Nanobody design against a viral head-tail joining protein

The target is a head-tail joining protein from a viral metagenome: MSEPAVLELELPLERFNMVAAGLQFVIGRPDTEEWLYLLWDKHFDEVLCRCGDMTARVKCVRVFYDDHIKLNKWRIELGKVIATENWGEANPVDIILESTVLG

The starting nanobody, numbered sequentially along its chain, is: DVQLVESGGGLVQPGGSLRLSCAASESGYILRSVAWYRQGPGEQRELVAVILDSGVTDYADSVKGRFTISRDNAKNMVYLLMSNLRPEDTAVYYCNRRRGSPWGQGTQVTVSS

Computed backbone of the complex, before any changes:
Amino acid sequence: MSEPAVLELELPLERFNMVAAGLQFVIGRPDTEEWLYLLWDKHFDEVLCRCGDMTARVKCVRVFYDDHIKLNKWRIELGKVIATENWGEANPVDIILESTVLG
Amino acid sequence: DVQLVESGGGLVQPGGSLRLSCAASESGYILRSVAWYRQGPGEQRELVAVILDSGVTDYADSVKGRFTISRDNAKNMVYLLMSNLRPEDTAVYYCNRRRGSPWGQGTQVTVSS
């Protein structure tokens, strides 16, 4: 049996909370040689997002390069949240509000 | 979906050079990110070179330093300049824009003494 293909991403706290709460549907990445190497013609079943000790495992709907936008042209589309670890000790609404006020 | 059209293939001696061209089949379609692939006899299609809309490029290890992918926006063309060609570069070459887009007919490159 084969294991799922997993794309691992480190996220800042605000973005991580959005993903873990099922409120983030697309993650963008820049068009660098590193991301081109990692993503071109690659297939992923899941995205594993990390922030410190917290993880969120999410279905990967697709990965594509959007020629028509200016920034973060790699698009990683997310589906359902499969599982989280060490997340949920804080209210996601409170985390989101606190981040937006400070930002 | 718009099909891309490859041209510029031919017979060349080892050590020679050849420039392949990639164009859209419909006049209004602007080429952006494009990759070149090749398929040798009895082999699977493999990635050769990529140029993103931003101009970022990457190459297969087997062709680094010998092949150059480039774009001419005024002519709406993408090129693959192949230098120091070897017999193992013999293949049908294809250009395509992204996974799942239709393949063209390709252009044959044959490197033979």

All structures and effects on binding described here are computed predictions, and none has been measured.

Round 1 makes the change S33N in the binder's CDR1, where the serine lies against target Y65 and hydrogen-bonds to target D67. The change is predicted to weaken binding, so the starting design remains the incumbent. No reliable bound structure emerges, though the longer amide may fit poorly where a small hydroxyl sits.

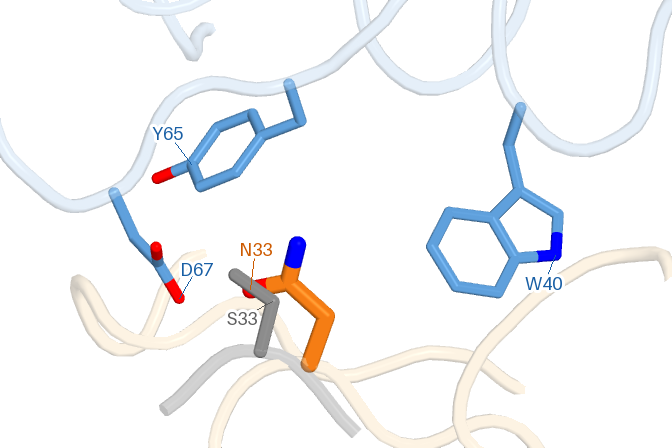
S33N is shown with the old side chain in gray, the new one in orange, and target W40, Y65 and D67 in blue. Only one of the repeated predictions is pictured each time, with dashes for its possible hydrogen bonds; some don't hold up in repeat predictions, and the text doesn't count them.

Round 2 tries R99V in CDR3, replacing an arginine that rests on target D41 and hydrogen-bonds to its backbone. The variant underperforms badly in silico and cannot be placed on the target with confidence. Valine's side chain has no hydrogen bond to offer D41, which is a plausible cause.

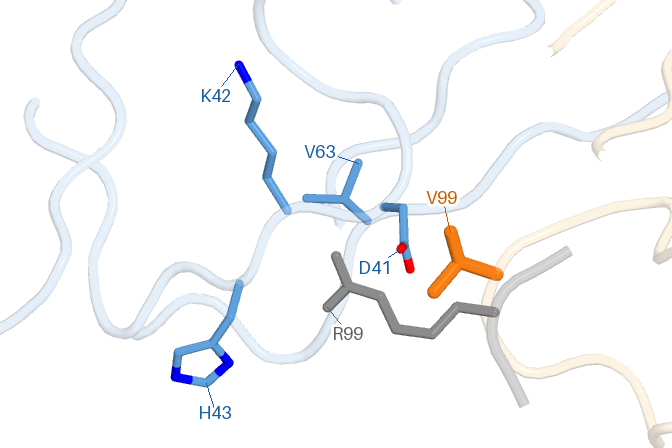
R99V is shown with target D41, K42, H43 and V63.

Round 3 combines two CDR2 changes, D53E/T57R. Binder D53 forms a salt bridge with target K73 while touching the like-charged D67, and binder T57 only grazes target E33 and L36. The pair is expected to hurt considerably. The binding mode becomes uncertain, and the loss cannot be assigned to either change.

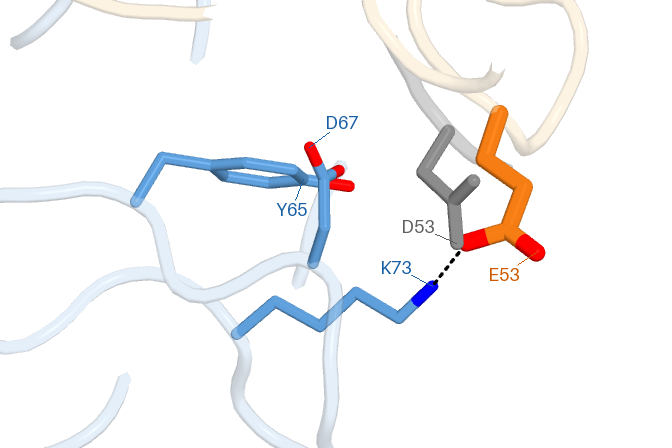
D53E is shown with target Y65, D67 and K73.

Round 4 tests L52N in CDR2, where the leucine nestles against target L36, W40 and Y65. Predicted binding is much weaker, with no dependable pose. A polar amide is probably a poor substitute for leucine among these aliphatic and aromatic side chains.

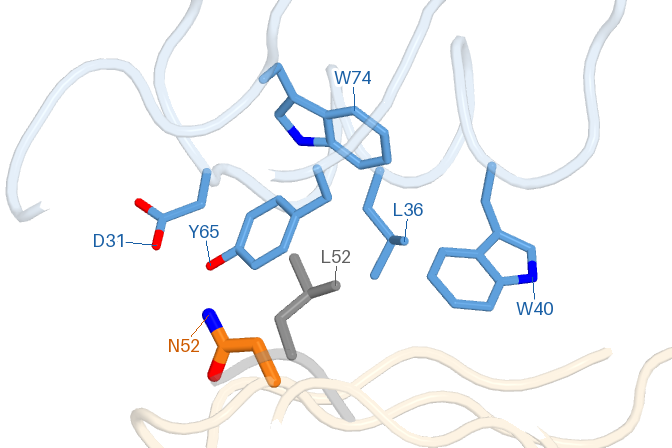
L52N is overlaid on the earlier design's pose, with target D31, L36, W40, Y65 and W74.

In round 5, V50I enlarges a CDR2 valine that contacts target L36 and W40. This is predicted to weaken binding sharply. The model gives no trustworthy complex, but since isoleucine is also hydrophobic and just one carbon larger, space here may be tight.

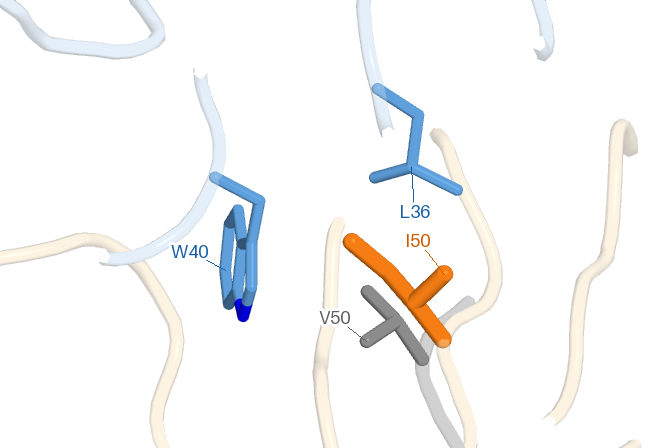
V50I is shown beside target L36 and W40.

Round 6 introduces S33Y at the binder serine that meets target Y65 and D67. It falls far behind the incumbent in silico. Its contacts cannot be established, although an aromatic ring may simply be too bulky for the site.

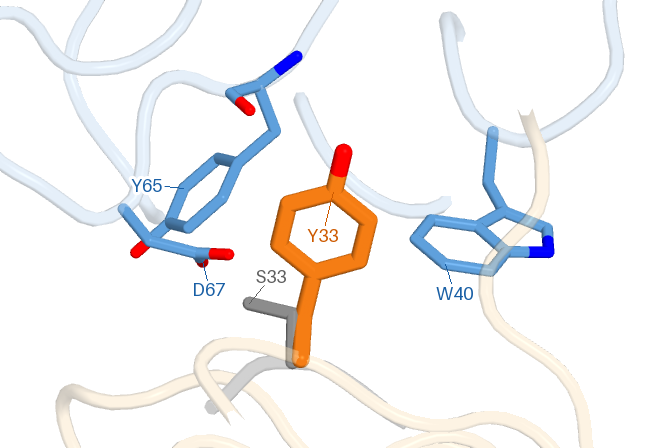
S33Y is superimposed on the earlier design's pose, with target W40, Y65 and D67.

Round 7 makes V50T, at the valine facing target L36 and W40. The change is expected to hurt greatly, and the nanobody's placement is unresolved. Threonine is close to valine in shape, so the likely problem is a hydroxyl where a methyl group meets a nonpolar surface.

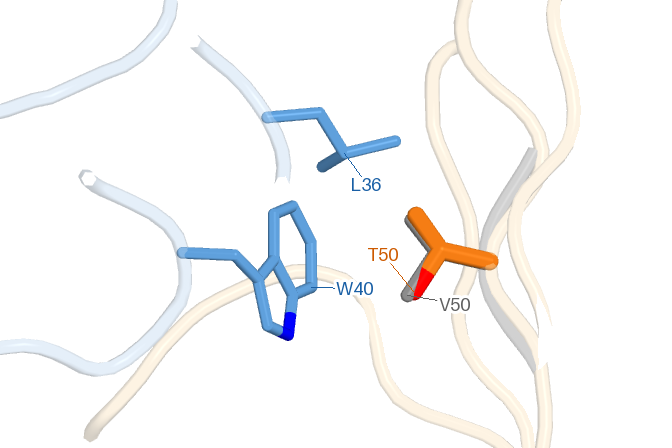
V50T is laid onto the earlier design's pose beside target L36 and W40.

Round 8 tries V50S at that same contact with target L36 and W40. Serine underperforms by a wide margin in silico, again without a credible pose. Being smaller and more polar than valine, it presumably gives up much of the hydrophobic packing.

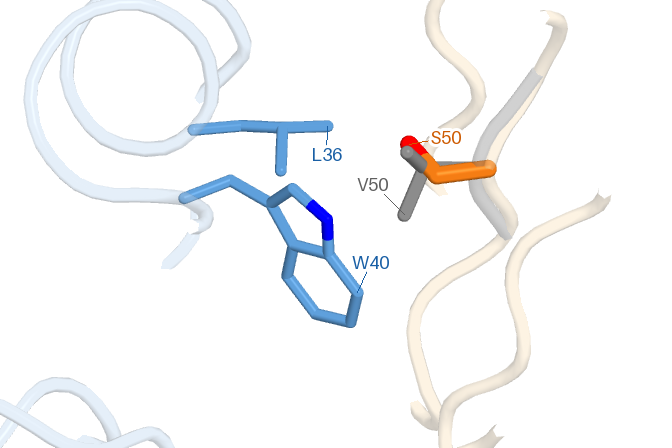
V50S is overlaid on the earlier design's pose, with target L36 and W40.

Round 9 tests V56I/R99S. Binder V56 in CDR2 touches target E33, while binder R99 contacts target D41 and bonds to its backbone. Together the changes are predicted to strengthen binding, and this design becomes the incumbent. I56 spans target D31, T32 and E33, S99 hydrogen-bonds to target D41, and binder R32 gains a hydrogen bond to target H68. Broader packing may contribute, and serine keeps a polar link to D41 that a valine side chain cannot make, but neither change is tested alone.

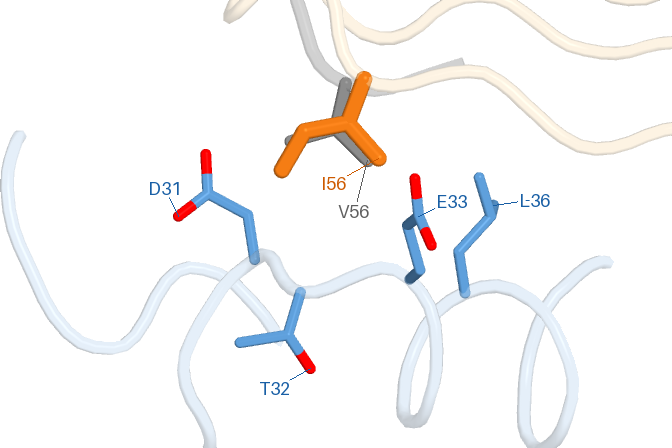
V56I is shown with target D31, T32, E33 and L36.

Round 10 adds S33Y/T57M to the new incumbent, in which S33 engages target Y65 and D67, and T57 just brushes target E33 and L36. Computed binding weakens greatly, and no convincing complex forms. S33Y does similar damage alone in round 6, so little can be concluded about the methionine.

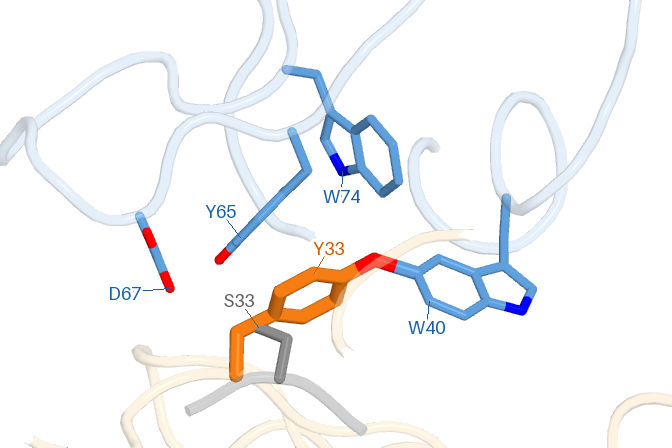
S33Y is shown with target W40, Y65, D67 and W74.

Round 11 applies L52F/S54R in CDR2. The leucine sits among target L36, W40 and Y65, and the serine hydrogen-bonds to target D31. This combination is expected to hurt severely. Both replacements are larger and could crowd the interface, but with the pose uncertain and the changes made together, the cause stays open.

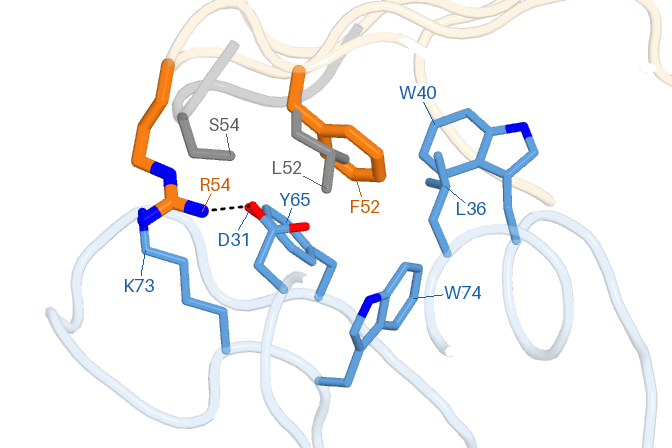
L52F/S54R is shown with target D31, L36, W40, Y65, K73 and W74.

Round 12 makes R32Y in CDR1, where the arginine lies along target D67 and H68, hydrogen-bonding to H68 and to the backbone of D67. In silico the variant heavily underperforms the incumbent and lacks a well-defined pose. A flexible, positive side chain probably suits this acidic loop better than a neutral ring does.

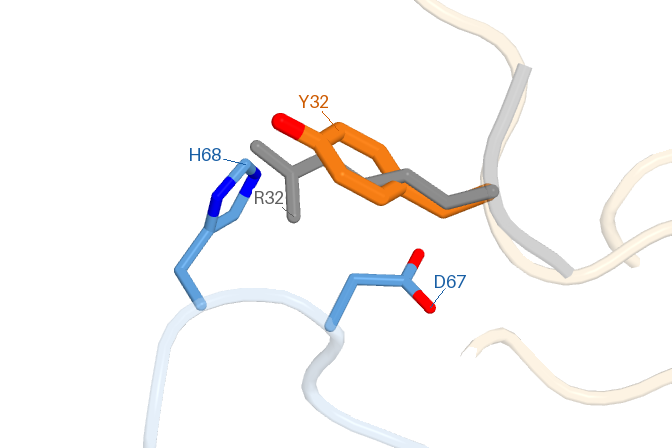
R32Y is shown beside target D67 and H68.

Round 13 tries D58T, at a CDR2 aspartate that leans on target L36. The change is expected to help and is carried forward. T58 touches the same leucine, so the contacts alone do not explain the gain. One possibility is that a neutral, methyl-bearing side chain is easier to bury against leucine than a carboxylate.

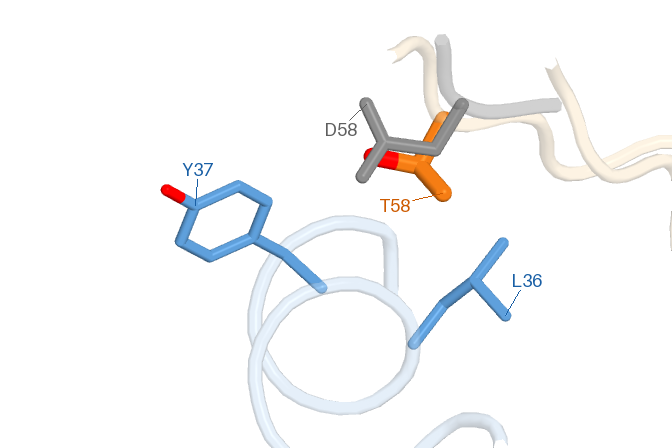
D58T is shown with target L36 and Y37.

Round 14 tests D53S. In the incumbent, D53 touches target Y65 and D67, hydrogen-bonds to Y65 and pairs with K73, while sitting near the like charge of target D31. The variant outperforms in silico and takes over as the incumbent. S53 contacts target D67 and hydrogen-bonds to it. Binder L52 now reaches target W74, binder S54 bonds to target Y65, and binder I56 regains contact with target D31. In exchange, binder R32 and S33 each lose a backbone-mediated hydrogen bond with target D67, and S33 leaves target Y65. Removing a negative charge near two target aspartates seems to be worth more than the salt bridge.

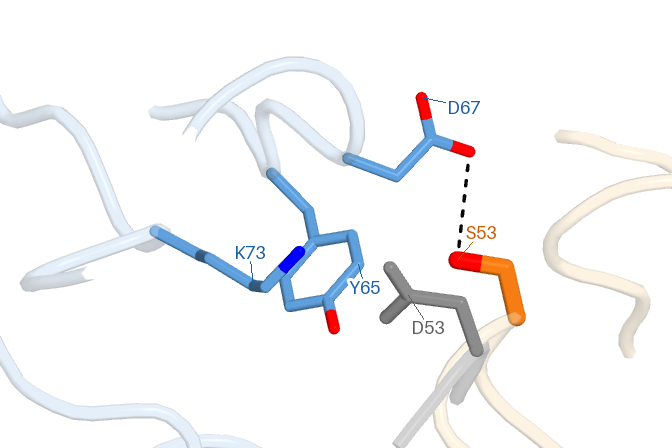
D53S is shown with target Y65, D67 and K73.

In round 15, S53L replaces the serine that touches and hydrogen-bonds to target D67. Binding is predicted to weaken substantially, so serine stays. Leucine still contacts D67 but makes no hydrogen bond, and binder L52 loses target W74. A larger nonpolar group probably suits the carboxylate poorly and disturbs the neighbouring packing.

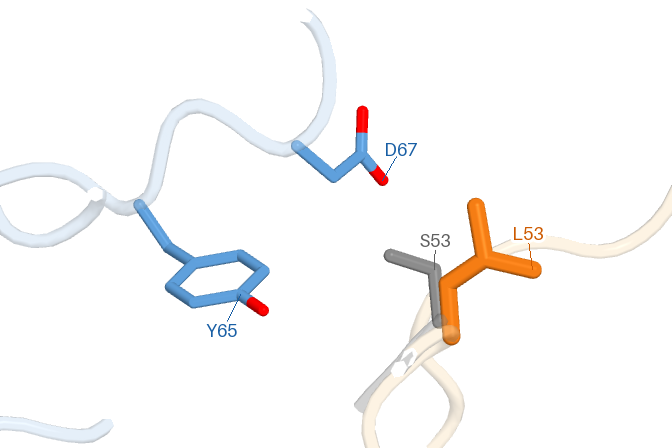
S53L is shown beside target Y65 and D67.

Round 16 combines V50N/R97L. Binder V50 presses against target L36 and W40, whereas R97 in CDR3 has only marginal contact with W40. The pair is expected to hurt a great deal and yields no reliable pose. Asparagine is the likelier culprit, given the other polar replacements of V50, though this round does not separate the two.

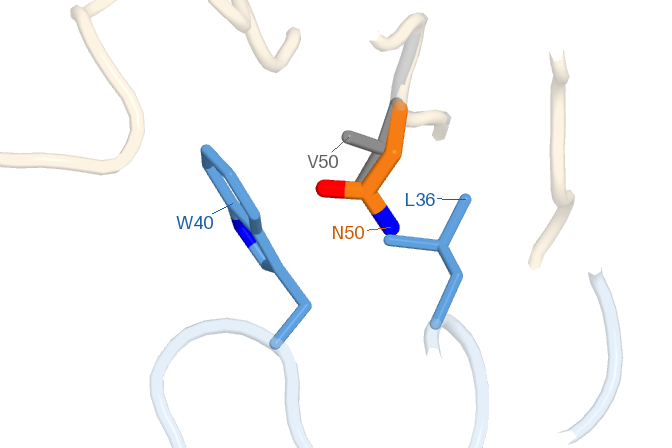
V50N is superimposed on the earlier design's pose, with target L36 and W40.

Round 17 makes R97V, at the arginine that skims target W40. Predicted binding is essentially unchanged, and the incumbent is kept. Valine has equally little contact with W40, suggesting that this position is peripheral.

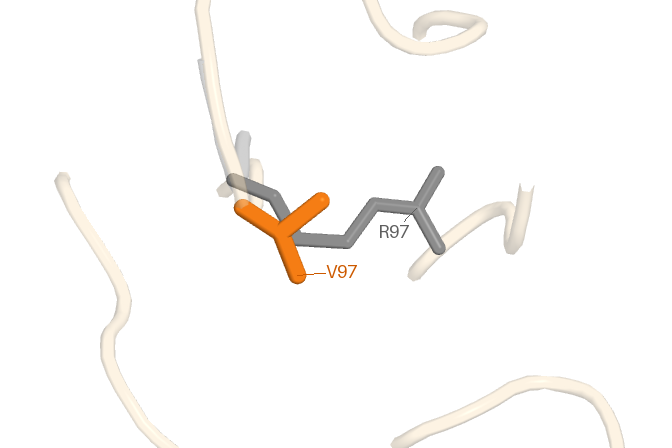
R97V is shown with no target residue near enough to be drawn.

The best design overall is the one from round 14, which carries D53S/V56I/D58T/R99S, has a confidently modelled interface and far outperforms the starting nanobody in silico. Its sequence is: DVQLVESGGGLVQPGGSLRLSCAASESGYILRSVAWYRQGPGEQRELVAVILSSGITTYADSVKGRFTISRDNAKNMVYLLMSNLRPEDTAVYYCNRRSGSPWGQGTQVTVSS

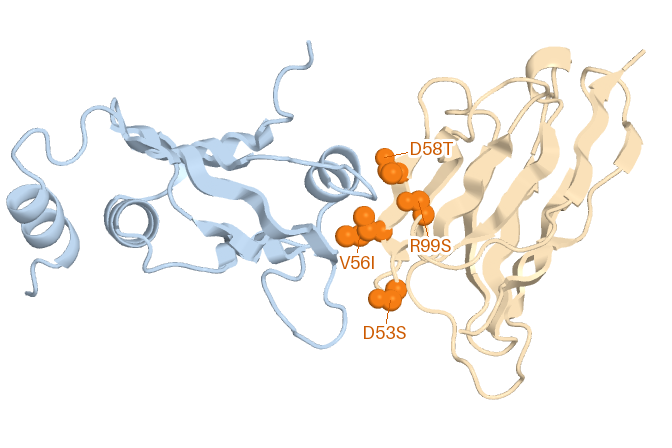
The whole final complex is shown with the target in pale blue, the binder in pale orange and the D53S/V56I/D58T/R99S side chains as orange spheres.

The predictions favor a closely fitted hydrophobic centre over target L36 and W40. Binder V50 and L52 cover both residues, with L52 extending to target Y65 and W74. Valine is preferred at position 50 over both isoleucine and polar replacements, and leucine at 52 over asparagine. Binder S33, A35 and L47 also lie against W40 in the final model, and binder Y37 hydrogen-bonds to target W40 and D41. Of these four, only position 33 is varied, and it prefers the small serine.

Around that centre, the models favor small, neutral hydrogen-bonding residues facing the target's aspartates: binder S53 for D67, S54 for D31 and S99 for D41. They also favor keeping binder R32 beside target D67, with threonine at 58 against target L36 and isoleucine at 56 across target D31 to E33, although I56 and S99 are supported only as a pair. The predictions argue against added bulk at binder positions 33 and 50, polar groups at 50 and 52, aspartate at 53 and 58, tyrosine at 32, and purely nonpolar side chains at 53 and 99.